Target, the sulfur carrier protein ThiS from Bacillales: MTLTINGVEKEIADTILTVEDLIHFFDWGHRVVIVEVNQTILTKDQHGSTTLRNGDQVEIVSFVGGG

Starting binder, a 126-residue nanobody: QVQLQESGGGLVQAGGSLTLSCAVSGLTSSNHIIGWFRQAPGKEREFVAAITWSLGDAYYTDSVKGRFTISRDNAKNTVFLQMNSLKPEDTAVYYCAAFALRGATSLDAEREYKYWGQGTQVTVSS

Computed backbone of the complex, before any changes:
């Protein structure tokens, strides 16, 4: 599927189903992130339950923490 | 245009507590991050804490985690930083800052924050 991530179109494997799957795909599972899907900011509890669809607009902002 | 005004700074003894306020105006959407940075004399400005304006989710640098609490009151258009167990190394000018989430990549990078307050001095004596 094709997503727009931080303003850039990217081809994402169809095995990526949720926002949480996307976070792990980028190897960001160790980071704290704020995710917006289609102009809605998600809570952390929503990452595992929010499914991604072709054409979704995703903004991911990380917090590195400590530095 | 977003405008930020800090208040509540002052002199406090080590181990003491202080609450900073940031009056926020001009938000045209709920998709903003409001944060606190601090700059000690002779040092670079550093991230302290941030909060999502819409959700109230809070994020802290490691050195303040467990001692500082960021919160917001949407009805009063105010962000607070409650500082407990203060140490001399917390002495700094504290800045309130904000950015819109869209187009940013990191919430703890100073360069992402478009709007800044004037700063309020916090001095922690030993």

The site on ThiS includes strand residues I34, E36 and E59 to S62, along with loop residues such as N6, Q39, I41 and F63. Numbering runs sequentially along each chain, without an antibody scheme. All structures and binding effects here are computed, and none is measured. Every swap is in the binder, and each mutant is compared with the reference, the best design up to that point.

## Mutant 1

H32Y in CDR1, T52I in CDR2 and Y113F in CDR3 go into the starting design, which has no reliable placement from which to read contacts. The modelled interaction gets much stronger, and this mutant becomes the reference. I52 rests against target I41 and F113 against target F63, while Y32 makes no consistent contact. Nonpolar side chains plausibly suit these hydrophobic partners, but no single swap can take the credit.

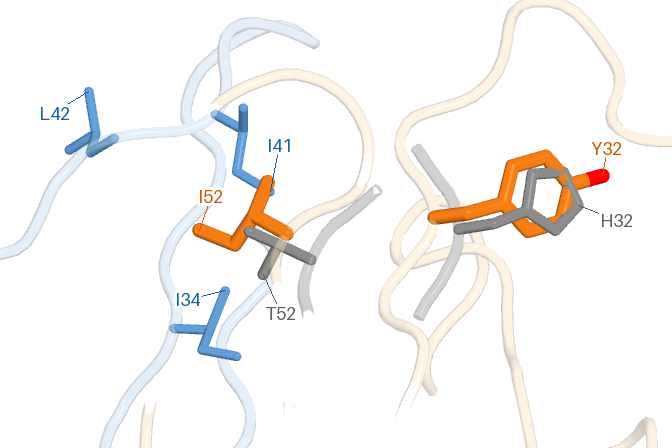
T52I and H32Y near target I34, I41 and L42, with old side chains gray, new ones orange and target residues blue. Here and below, any dashes link polar atoms that lie close in one sampled model; the discussion ignores those that don't recur across predictions.

## Mutant 2

I52R replaces the isoleucine lying against target I41. It underperforms badly in silico. R52 reaches target I34 and I41 and hydrogen-bonds to the L42 backbone, but binder N31 loses its bond to target Q39, and binder L101 leaves target E36 and I41. A long, charged side chain probably crowds this hydrophobic patch.

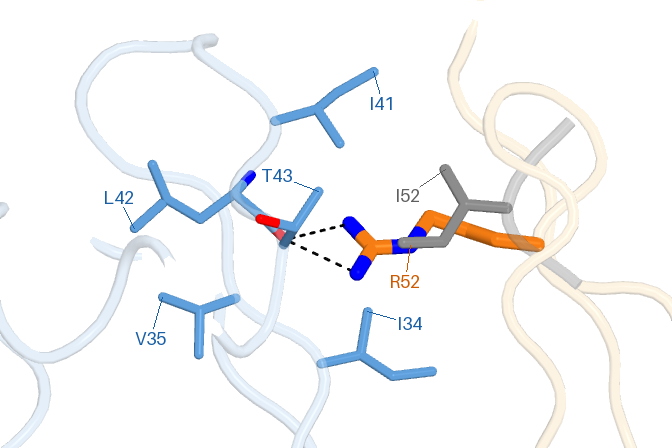
I52R beside target I34, I41, L42 and T43.

## Mutant 3

L55W changes a CDR2 contact with target I41. In CDR3, D108E changes a residue grazing target S62, and A109G one that meets target V61, S62 and F63. The modelled interaction gets much weaker. W55 and E108 keep their partners, while G109 retains only its backbone bond to S62. Losing the alanine methyl may cost both packing and loop rigidity, though the other swaps could contribute.

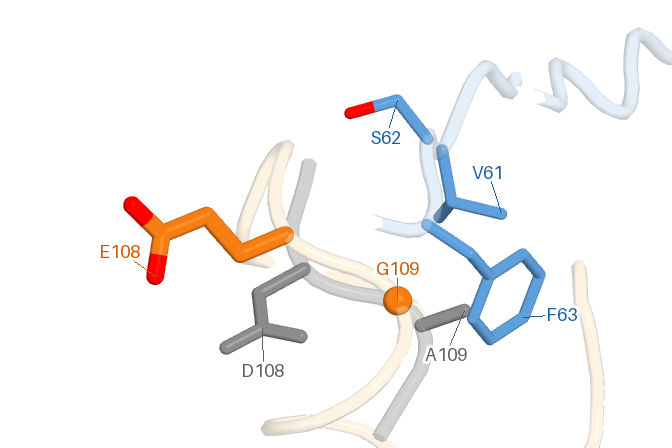
A109G and D108E beside target V61, S62 and F63.

## Mutant 4

A104V enlarges a CDR3 residue that only brushes target N6, G7, E59 and V61. The mutant outperforms the reference in silico and replaces it. V104 sits firmly against N6, E59 and V61, although binder F99 eases off V61. Two extra methyl groups likely fill space that alanine leaves open.

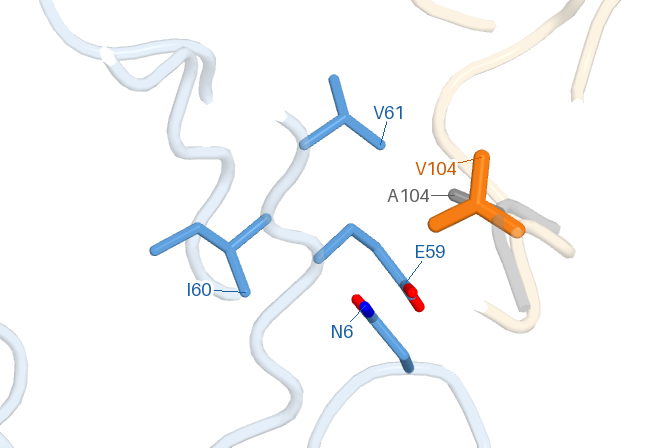
A104V among target N6, E59, I60 and V61.

## Mutant 5

N31W alters a CDR1 residue that touches target I41 and hydrogen-bonds to target E36 and the Q39 backbone. A much weaker modelled interaction results. W31 keeps all three contacts, so these do not explain the drop. Binder I33 loses target F63 and binder L107 loses target I60, suggesting that the large ring disturbs the fit elsewhere.

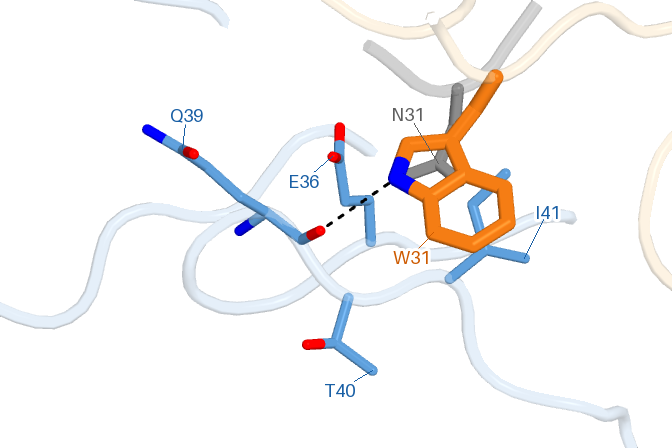
N31W beside target E36, Q39 and I41.

## Mutant 6

Y59L in CDR2 comes with L101I and V104N in CDR3. On the target, the tyrosine touches V32, I34 and F63, the leucine I34, E36 and I41, and the valine N6, E59 and V61. This combination underperforms heavily in silico. Binder L59 misses target F63, I101 trades target I34 for E59, and N104 exchanges its packing for a backbone hydrogen bond to target E59. Binder N31 also loses both hydrogen bonds. Lost nonpolar contact is a likely cause.

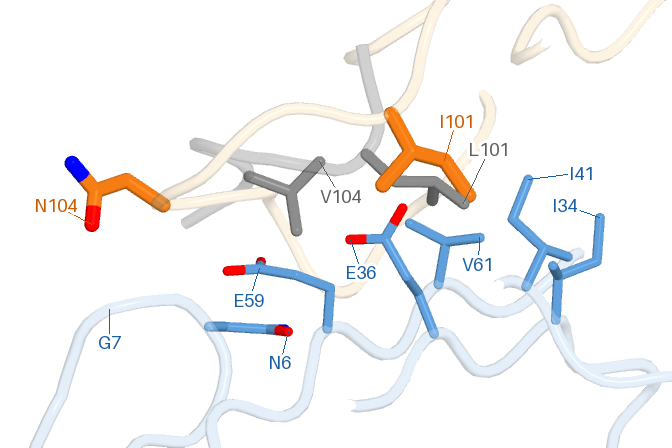
L101I and V104N near target N6, I34, E36, I41, E59 and V61.

## Mutant 7

V104Y puts an aromatic ring where valine meets target N6, E59 and V61. The modelled interaction weakens sharply. Y104 only skims N6 and E59, and binder I33 and I52 lose target F63 and I34, respectively. The space that accepts valine appears too small for tyrosine.

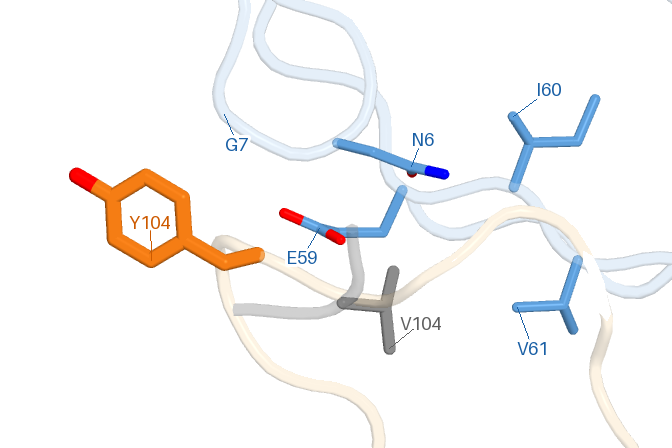
V104Y near target N6, E59 and V61.

## Mutant 8

N31T changes the residue bonded to target E36 and Q39, and E112V a CDR3 residue in faint contact with target V61. In silico, the pair underperforms by a wide margin. T31 keeps target E36 and I41 but loses Q39, V112 has no lasting partner, and binder L101 leaves target I34 and I41. Threonine may be too short to bridge both polar partners, although its effect is not isolated.

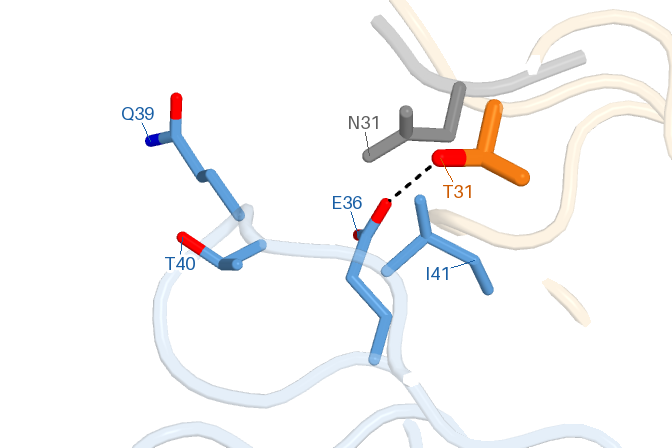
N31T beside target E36, Q39 and I41.

## Mutant 9

T105Y, D108G and E110N all fall in CDR3. T105 and D108 lightly touch target N6 and S62, respectively, and E110 leans on target F63. The modelled interaction gets far weaker. The binder can no longer be placed reliably, so contacts offer no explanation. Added bulk, added flexibility and two lost charges could each unsettle the loop.

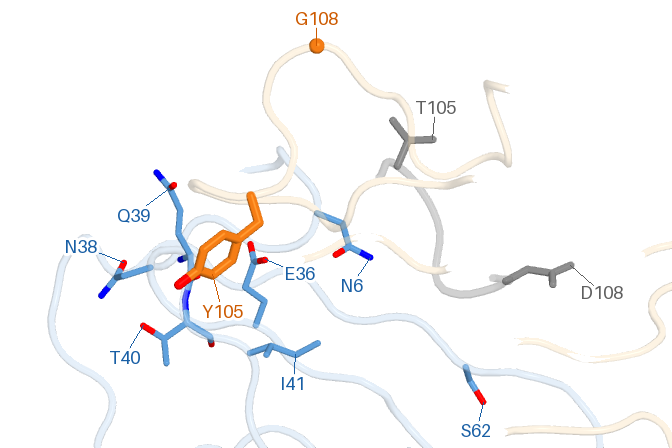
T105Y and D108G, laid onto the reference pose, with target N6, E36, Q39, I41 and S62.

## Mutant 10

L101R, G103A and L107F also alter CDR3. L101 contacts target I34, E36 and I41, G103 grazes target E59, and L107 nestles among target W28, R31 and I60 to S62. The mutant greatly underperforms in silico. R101 forms a salt bridge with E36 but loses I34, A103 still grazes E59, and F107 moves toward target I5, N6 and F26. The binder settles differently, and its N31 loses all three partners. The salt bridge apparently cannot offset the rearrangement.

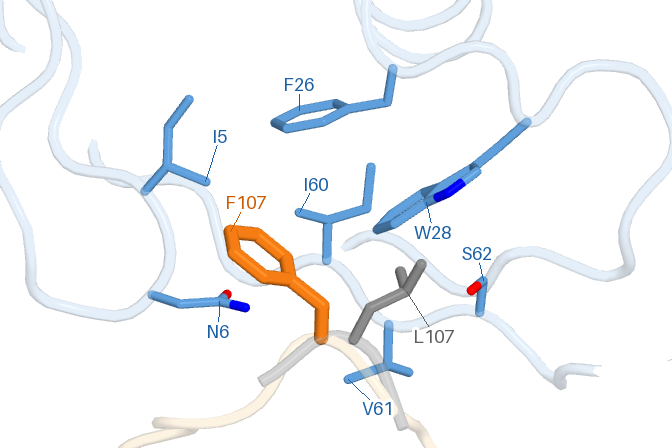
L107F among target I5, N6, F26, W28, I60 and S62.

## Mutant 11

R102H and G103K change residues at the edge of target E59, with R102 also skimming target E36 and Q39. F113M changes a contact with target F63. The modelled interaction is much weaker. H102 and K103 make only faint contacts, with no salt bridge, and M113 stays on F63, but binder I33 and Y59 both lose it. A looser hold on that ring may explain the drop.

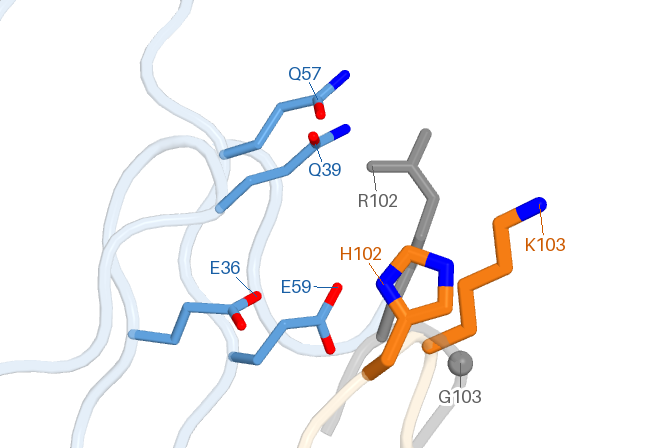
R102H and G103K near target E36, Q39 and E59.

## Mutant 12

F99M replaces a CDR3 residue just reaching target V61. A109S replaces the alanine that touches target V61 and F63 and pairs backbones with target S62. Together they underperform severely in silico. M99 gains contact with V61, and S109 bonds to the S62 backbone, but the backbone-to-backbone link is gone. Binder Y59 and E110 also lose target F63. Like the mutant carrying glycine here, this hints that alanine fits best, though neither isolates the position.

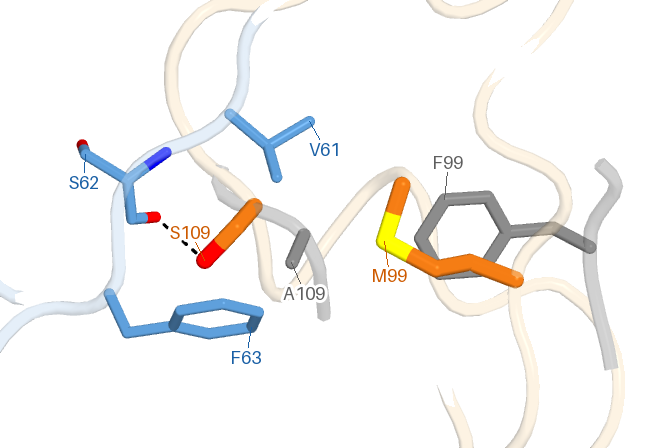
A109S and F99M beside target V61, S62 and F63.

## Mutant 13

I52T restores the starting residue at a position now touching target I34 and I41. S54N and D108V change marginal contacts with target I41 and S62, respectively. The modelled interaction is essentially unchanged, and the reference stays. T52 keeps both partners, N54 remains marginal and V108 reaches target V64. A compact, branched side chain may be enough at 52, unless the other swaps mask a loss.

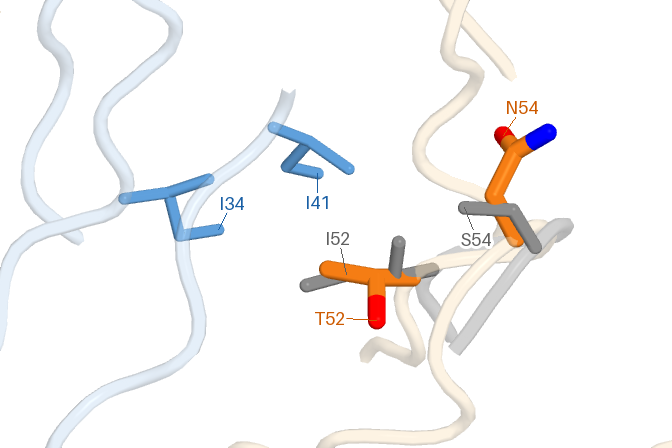
I52T and S54N beside target I34 and I41.

## Mutant 14

I33L moves one methyl group in a CDR1 residue that touches target I34 and F63. The modelled interaction becomes far weaker, and no dependable placement remains. Since size and hydrophobicity hardly change, isoleucine's branching next to the backbone probably matters, either for the fit or for the shape of CDR1.

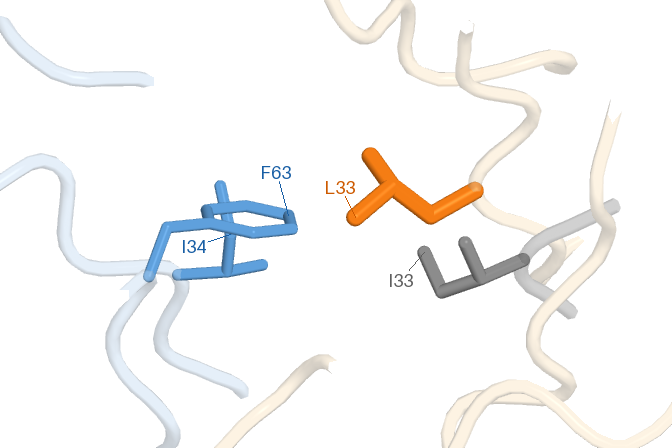
I33L with target I34 and F63.

## Mutant 15

I33Y alters the same contact with target I34 and F63. It comes with L55T, where leucine meets target I41 and T43, and G103T, at the fringe of target E59. This mutant underperforms drastically in silico. Its position on the target is uncertain, so new contacts cannot be read. The result fits a strict shape requirement at 33, but three swaps blur the cause.

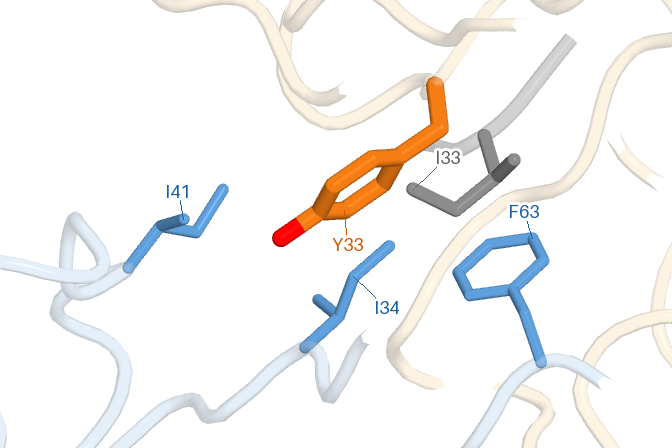
I33Y with target I34, I41 and F63.

## Mutant 16

S54D changes a faint contact with target I41, and V104F the valine against target N6, E59 and V61. The modelled interaction gets substantially weaker. D54 has no stable partner, and F104 lies along target E59, I60 and V61, away from N6. The binder is displaced, and its N31 loses target E36, Q39 and I41. As with tyrosine, a ring at 104 seems too large, although the new charge may contribute.

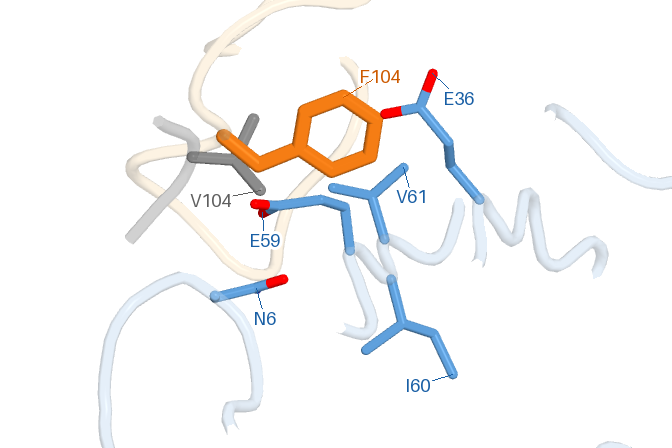
V104F near target N6, E59, I60 and V61.

## Mutant 17

D57I replaces a CDR2 residue with no regular partner, and R102F one that only skims target E36, Q39 and E59. The pair outperforms the reference in silico and is kept. F102 rests against Q39 and its backbone hydrogen-bonds to E36, while I57 just reaches target T43. The ring may seat the loop better than a flexible arginine, but the two swaps share the credit.

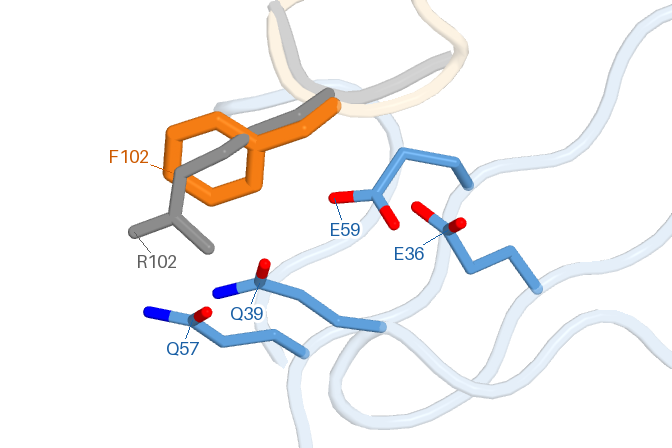
R102F beside target E36, Q39 and E59.

## What the predictions favor

The best design carries H32Y, T52I, D57I, R102F, A104V and Y113F. It far outperforms the start in silico and has a confidently modelled interface.

Final sequence: QVQLQESGGGLVQAGGSLTLSCAVSGLTSSNYIIGWFRQAPGKEREFVAAIIWSLGIAYYTDSVKGRFTISRDNAKNTVFLQMNSLKPEDTAVYYCAAFALFGVTSLDAEREFKYWGQGTQVTVSS

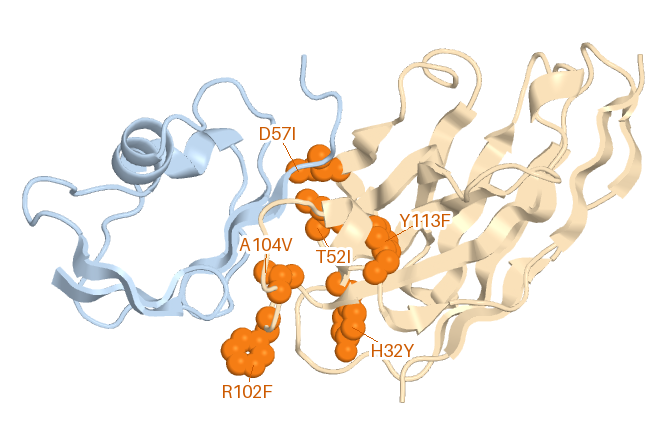
The final complex, with the target pale blue, the binder pale orange and side chains that differ from the start as orange spheres.

The predictions favor close nonpolar cover of two target patches. Target I34 and I41 are covered by binder I33, I52, L55 and L101. Target F63 is surrounded by binder I33, F47, A50, Y59, A109, E110 and F113. Position 33 appears to need isoleucine, while 52 accepts isoleucine and probably threonine.

Polar contacts border these patches. Binder N31 bridges target E36 and Q39, as does F102 through its backbone and ring. Binder L107 and A109 pair backbones with target S62, and S106 bonds to target N6. Between target N6, E59 and V61, position 104 does best with a small, branched valine.

The predictions disfavor aromatic rings at 104, tryptophan at 31 and arginine at 52. Less directly, they argue against changing L101, L107 or A109, and against gaining a hydrogen bond or salt bridge at the expense of existing packing.